# Shaping a minibinder against barstar

The site on barstar (barnase inhibitor) from Nocardioidaceae posed a mixed chemical problem. An exposed strand edge offered backbone hydrogen bonds, hydrophobic side chains beside it needed covering, and acidic residues lay at the rim. The binder was a 77-residue miniprotein with one strand and three helices.

Target sequence: MLRDAPTLPDAVGCPHAGSAVPVEERSREPPYDGSVAAMTYTPTISCQADLEEAWRHLMQPLGFSGPSLWFMAVTPDDRAFPHLTQIEDCHRVPAPEEVLSLVAGVGAILDDVAPGARIAFLRTRPGRGGVDAEDRAWARALYGAARATGVALEVVHLATDRDVWPLPADAA

Starting binder: MKVYFYPLGPPDEDGEYFIPNKILKKLGGNYKPSDLSDERYKKLEEIKEKAFNSLSEEEKKKVKKLMKKLKKFFFGN

Here is the predicted structure of the unmutated complex.
């Protein structure tokens, strides 16, 4: 239970207060003029909880039609690059060489474009249960590829129809 | 497996899309305006525009270079 959840020591300094926004007013109520469109969302991501909140913000409203893998880059100054990639139809973990190719390829591009940047992955899928075996298998595959390639990886996360959870690198 | 780049919209000046209407036509479907009005999709597009526009010109070049290289990586040489 608790032994499996903690990610990094610095995550303790970041409250999980982001999870305190459960059924906030949906945008189905008339959006007031331009308030959301006028705001610049440029999060600082210095710990796991910051990243979890960023994913929660980006993925609202929750509710997914199928499984995807998303990723973005976090620069060495702890800022998210304003670019987000979604890979659809991620029903099963690919062969290890395919995961390795993905992580190595993205890592090499980041070494060129934004040296020192880290990759942040998010798995999204339908369902209202908690973390399952396939979610853990995806995380293990990504962490394994990162270790094999030396690519810096943030804590992997999961978003479902219900919530967002970290998928830490602990040996499951 | 389909790859989408967010923020949405044309990722470069060439007018290419990573959610190609060609795939929808091949499967007998239509690209519907409802995809553009999906609450998450519209929100991500707005976040991208604001975040990108707040960058310095040097940072904008890095983002454009990233998008170009990722497109080549996923969709070919």
């Amino acid at each position: 239970m608790l032994r499996d959840a903690p990610t990094l020591p610095d995550a303790v300094g970041c409250p999980h207060a982001g999870s305190a926004v459960p059924v906030e007013e949906r945008s189905r109520e008339p959006p007031y003029d331009g308030s959301v469109a006028a705001m610049t969302y440029t999060p600082t991501i210095s710990c796991q909880a910051d990243l979890e909140e960023a994913w929660r913000h980006l993925m609202q409203p929750l509710g997914f039609s199928g499984p995807s893998l998303w990723f973005m880059a976090v620069t060495p100054d702890d800022r998210a690059f304003p670019h987000l990639t979604q890979i659809e139809d991620c029903h099963r973990v690919p062969a290890p060489e395919e995961v390795l190719s993905l992580v190595a390829g993205v890592g090499a591009i980041l070494d060129d474009v934004a040296p020192g940047a880290r990759i942040a992955f998010l798995r999204t899928r339908p369902g209202r249960g908690g973390v399952d075996a396939e979610d853990r298998a995806w995380a293990r595959a990504l962490y394994g590829a990162a270790r094999a390639t030396g690519v810096a990886l943030e804590v992997v996360h999961l978003a479902t129809d219900r919530d967002v959870w970290p998928l830490p690198a602990d040996a499951a | 497996m389909k790859v989408y780049f967010y923020p949405l919209g044309p990722p470069d000046e060439d007018g290419e899309y990573f959610i190609p209407n060609k795939i929808l036509k091949k499967l007998g479907g239509n690209y519907k305006p409802s995809d553009l009005s999906d609450e998450r999709y519209k929100k991500l597009e707005e976040i991208k525009e604001k975040a990108f526009n707040s960058l310095s010109e040097e940072e904008k070049k890095k983002v454009k270079k990233l998008m170009k290289k990722l497109k080549k990586f996923f969709f070919g040489n």

Nothing was measured in a lab: both the structures and the verdict on each replacement came from computational prediction. Each design was made from the incumbent, the best binder so far, and compared with it.

## Design 1: E46I

Glu46, in binder helix 2, had no stable contact with the target. With isoleucine there, predicted affinity rose, and the design became the incumbent. Ile46 only grazed target Ala37, so removing a charge near that loop may have mattered more than added packing.

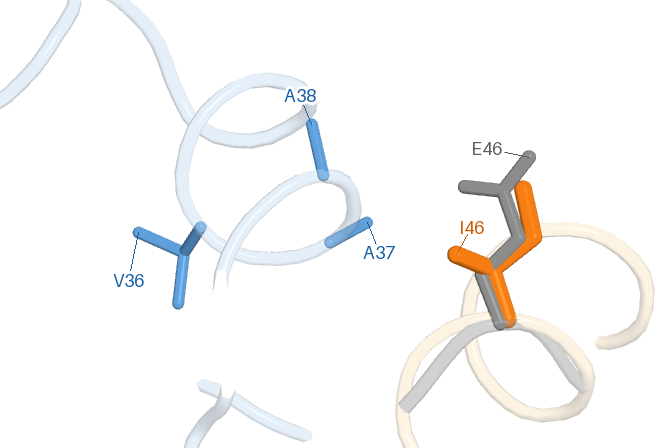
E46I beside target Val36, Ala37 and Ala38, with the old side chain gray, the new one orange and target residues blue. In every panel, a dashed line is a polar contact in that particular model; only those that persist from model to model count as bonds in the text.

## Design 2: L44T and K50T

In binder helix 2, Leu44 rested against target Leu58, Trp70 and Leu84, while Lys50 hydrogen-bonded to the backbone of target Ala38. The modelled interface deteriorated sharply, and the pair was dropped.

Thr44 made no lasting contact, Thr50 just brushed target Ala38 and Met39, and binder Lys43 lost its hydrogen bonds to the target backbone. Threonine is short and favors helices poorly, which could have hurt at either position.

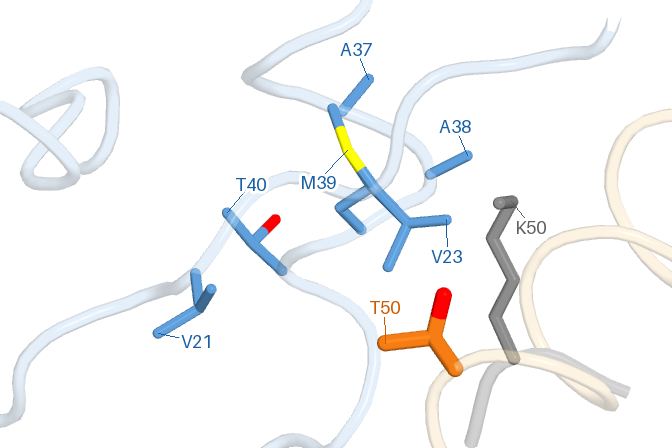
K50T with target Ala37, Ala38, Met39 and Thr40.

## Design 3: F73Y

Phe73, in binder helix 3, lay against Leu102, Gly105 and Ile109 of a target helix. The tyrosine version underperformed in silico and was set aside. Tyr73 hydrogen-bonded to the backbone of target Ser101 but lost Leu102, suggesting that the polar bond did not repay the lost hydrophobic packing.

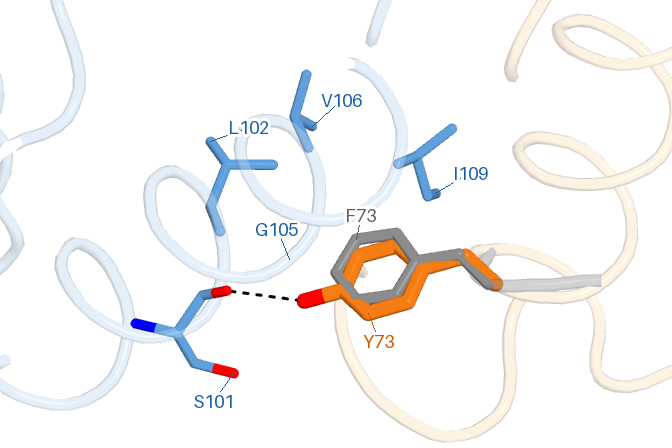
F73Y with target Ser101, Leu102, Gly105 and Ile109.

## Design 4: F5K and L66N

Phe5 on the binder strand touched target His83 and Thr85, and Leu66 in helix 3 touched target Phe81 and His83. Predicted affinity fell steeply, so the incumbent stood.

Lys5 hydrogen-bonded to target Gln86, while Asn66 met target Ile109 and Val113. Both polar replacements had left target His83, probably breaking up a shared hydrophobic cluster, though their effects could not be separated.

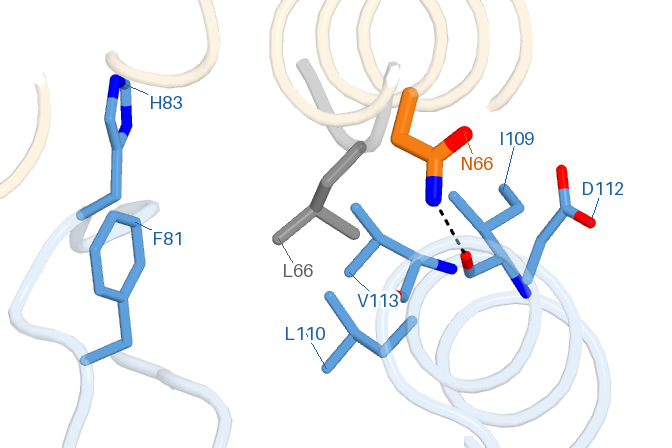
L66N among target Phe81, His83, Ile109 and Val113.

## Design 5: F52G

Phe52, in binder helix 2, made only glancing contact with target Pro82. Its replacement was predicted to be severely damaging and was not kept. Gly52 had no stable target partner, and binder Arg40 and Lys43 lost contacts further along the helix. Exchanging a large ring for flexible glycine plausibly loosened the binder's own fold.

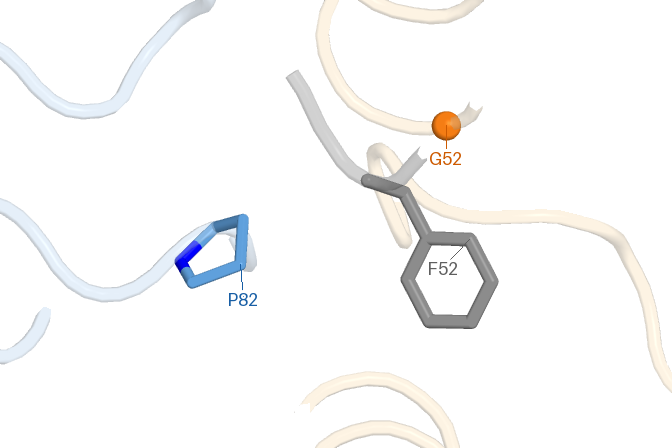
F52G near target Pro82.

## Design 6: K26R and K62F

Lys26 in binder helix 1 had no regular target partner, whereas Lys62 in helix 3 leaned on target Phe81. The modelled interaction got weaker, and neither replacement was retained.

Arg26 stayed unengaged. Phe62 reached target Phe81, Val113 and Ala114, but binder Leu66 lost its hold on Phe81. The new ring may have displaced a useful neighbor, although a cost from Arg26 could not be excluded.

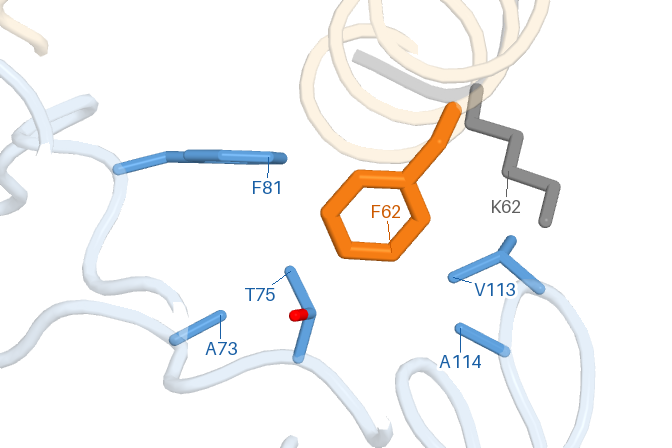
K62F with target Phe81, Val113 and Ala114.

## Design 7: I23M

Ile23, in binder helix 1, made no sustained target contact. The methionine design outperformed the incumbent in silico and took its place.

Met23 did not engage the target either, but the binder shifted. Its Leu8 gained packing against target Leu58 and a backbone hydrogen bond with target Pro82, while its Arg40 gave up contacts with target Met59, Pro61 and Gly63. The flexible, unbranched methionine may have acted indirectly, by repacking the binder's interior.

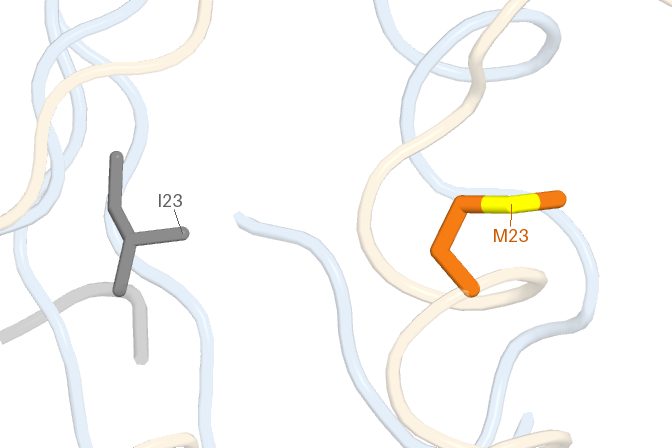
I23M with the old binder laid onto the new pose and no target residue near enough to draw.

## Design 8: Y4S and Y6F

On the binder strand, Tyr4 touched target Gln86 and hydrogen-bonded to target Glu88. Tyr6 lay against target Trp70, Leu84 and Gln86, hydrogen-bonding to the last. The modelled interface improved, and both replacements were carried forward.

Ser4 and Phe6 kept the backbone pairing with target Gln86 and Leu84, respectively, and Phe6 still covered Trp70. The tyrosines' side-chain hydrogen bonds vanished, while binder Asn30 and Tyr31 gained contacts with target Ser65 and Gln86. A slimmer strand perhaps let that binder loop approach, but neither replacement was tested alone.

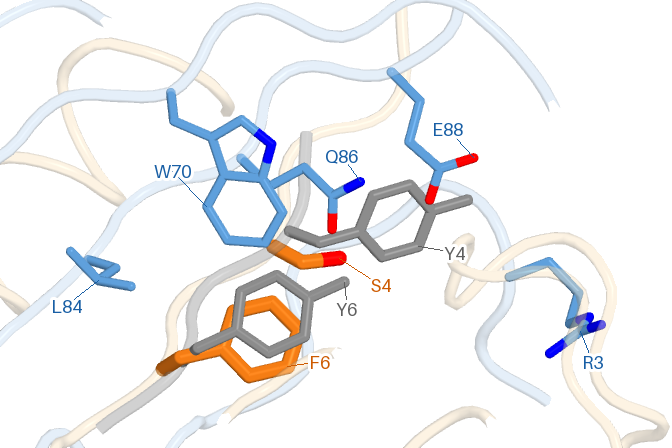
Y4S and Y6F with target Trp70, Leu84, Gln86 and Glu88.

## Design 9: P7L and K69L

Binder Pro7, just past the strand, skimmed target Pro82 and His83. Lys69 in helix 3 lay along target Ile109 and Val113 and formed a salt bridge with Asp112. Together the replacements caused a large fall in predicted affinity and were discarded.

Leu7 settled against target His83, while Leu69 retained only Ile109. Losing the salt bridge, the proline's rigidity or both could explain the fall.

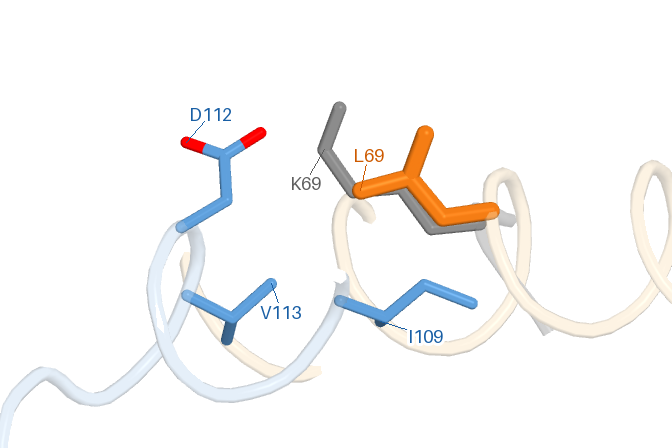
K69L with target Ile109, Asp112 and Val113.

## Design 10: L36M and K48R

Neither Leu36, in a binder loop, nor Lys48, in helix 2, consistently touched the target. The design badly underperformed in silico and was rejected.

Met36 reached target Trp70 and Arg48 found no partner. The binder shifted, and its Leu8 lost target Leu58 and the backbone bond with Pro82. That rearrangement likely cost more than the new contacts returned.

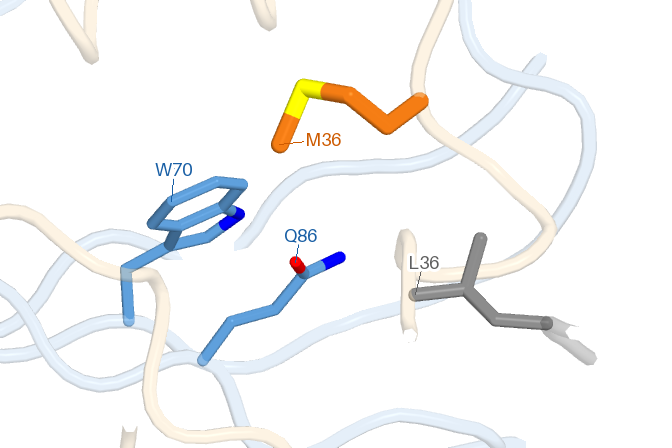
L36M with target Trp70 and Gln86, the old binder laid onto the new pose.

## Design 11: K22R and E45I

Lys22 in binder helix 1 rested on target Gln60, and Glu45 in helix 2 had no steady partner there. Predicted affinity fell, leaving the incumbent in place. Arg22 only brushed target Gln60 and Pro61, and Ile45 stayed out of contact. Looser packing by the arginine or a poorly accommodated isoleucine may have been responsible.

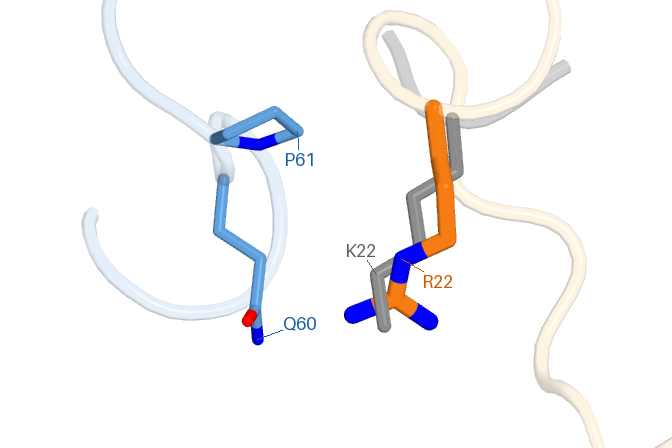
K22R beside target Gln60 and Pro61.

## Design 12: L55S

Leu55, in the binder loop before helix 3, sat against target Thr40. With serine the modelled interaction got much weaker, so leucine stayed. Ser55 scarcely reached target Pro82, and binder Leu8, Pro10 and Ile19 lost target Leu58, Ala38 and His57, respectively. The leucine's nonpolar bulk probably braced this side of the interface.

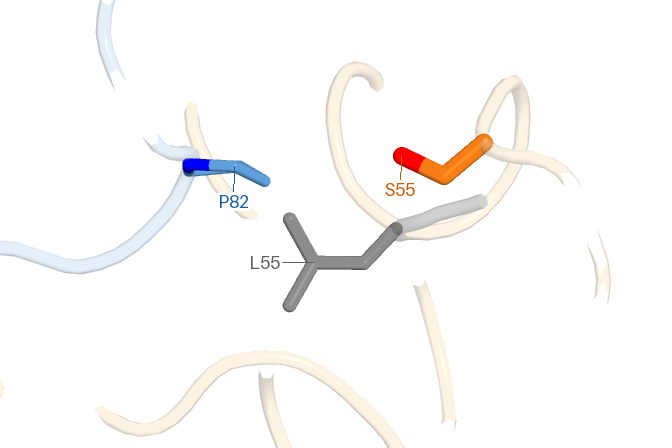
L55S near target Pro82, the old binder laid onto the new pose.

## Design 13: K2R

Lys2 on the binder strand lay against target Glu88 and paired with its backbone. Arginine was predicted to be highly damaging and was not adopted.

Arg2 kept those contacts and added a salt bridge to Glu88. However, the binder moved, and its Leu8 lost packing with target Leu58 and Leu84 and its bond to Pro82. A gain at one end of the strand apparently came at the expense of the other.

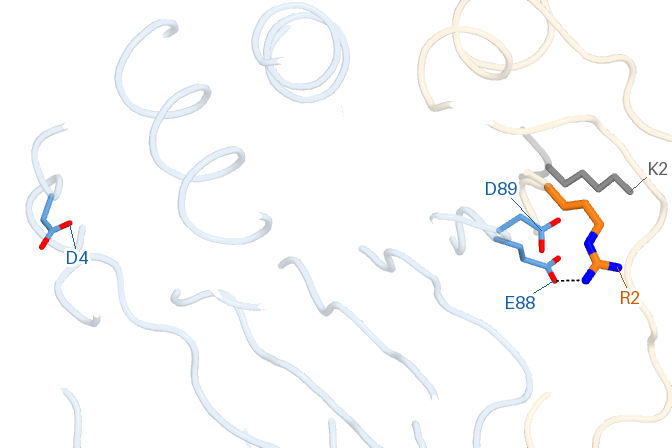
K2R with target Asp4, Glu88 and Asp89.

## Design 14: E13D

Glu13 occupied a binder loop without lasting target contact. When it was shortened, the modelled interface deteriorated greatly, and the incumbent held. Asp13 also had no partner, yet the pose changed and binder Leu8 came away from target Leu58 and Pro82. Local contacts did not explain the movement.

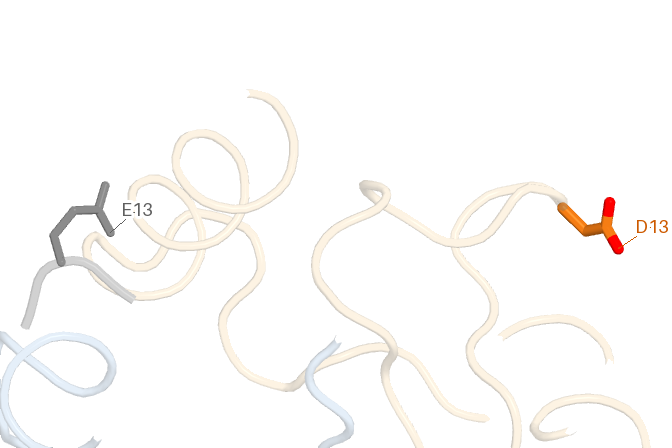
E13D with the old binder overlaid on the new pose and no target residue within drawing range.

## Design 15: E49R

Glu49, in binder helix 2, did not steadily engage the target. Reversing its charge made predicted affinity fall sharply, and the replacement was dropped. Arg49 stayed out of contact, but in a shifted pose binder Phe6 lost target Trp70, and binder Leu8 lost target Leu58 and its bond to Pro82. Altered charge pairing within the binder was one possible cause.

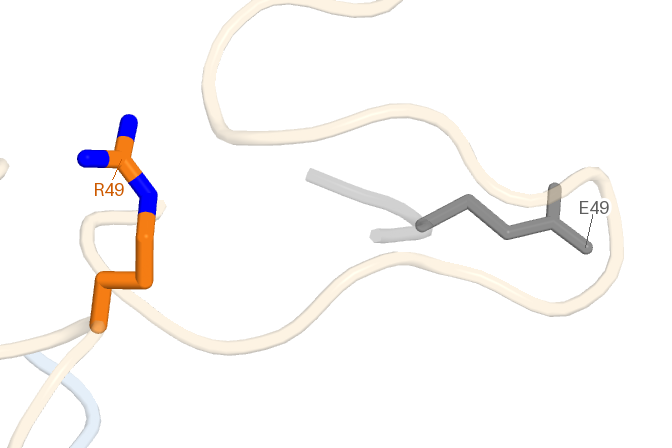
E49R with the old binder superposed on the new pose and no target residue close enough to show.

## The resulting binder

Design 8 was the best overall, carrying Y4S, Y6F, I23M and E46I. It far outperformed the starting binder in silico, and its interface was predicted with confidence.

Final sequence: MKVSFFPLGPPDEDGEYFIPNKMLKKLGGNYKPSDLSDERYKKLEIIKEKAFNSLSEEEKKKVKKLMKKLKKFFFGN

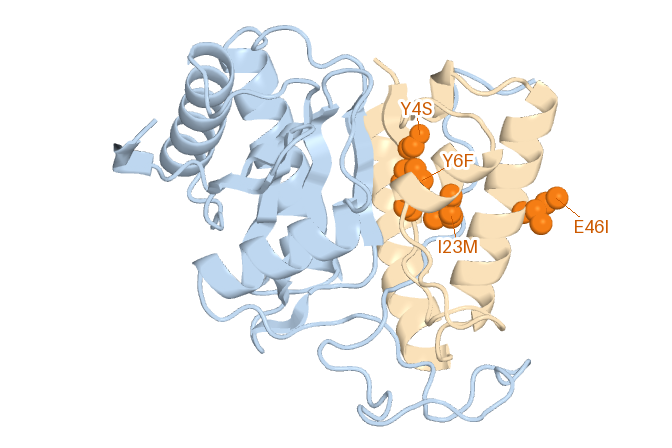
The final complex, with the target pale blue, the binder pale orange and side chains that differ from the start as orange spheres.

## What this target wanted from a binder

The predictions favored a binder strand paired through the backbones of Lys2, Ser4 and Phe6 with target Glu88, Gln86 and Leu84. Aromatic rings at binder positions 5 and 6 covered target His83 and Trp70, and the tyrosines at 4 and 6 were dispensable. Binder Leu8 extended the pairing to target Pro82 and reached target Leu58, a contact missing from many of the poorest later designs.

In binder helix 3, the favored side chains were hydrophobic: Leu66, Leu70, Phe73 and Phe74 covered target Phe81, Phe71, Leu102 and Ile109. Beside them, binder Lys65 and Lys69 supplied positive charge for target Asp112. Bulky nonpolar residues were also preferred at binder positions 52 and 55, as were methionine at 23 and isoleucine at 46.

The predictions argued against putting polar groups into the hydrophobic patches, accepting a new contact that disturbed the pose, and assuming that residues outside the interface, such as binder Glu13 and Glu49, were free to change.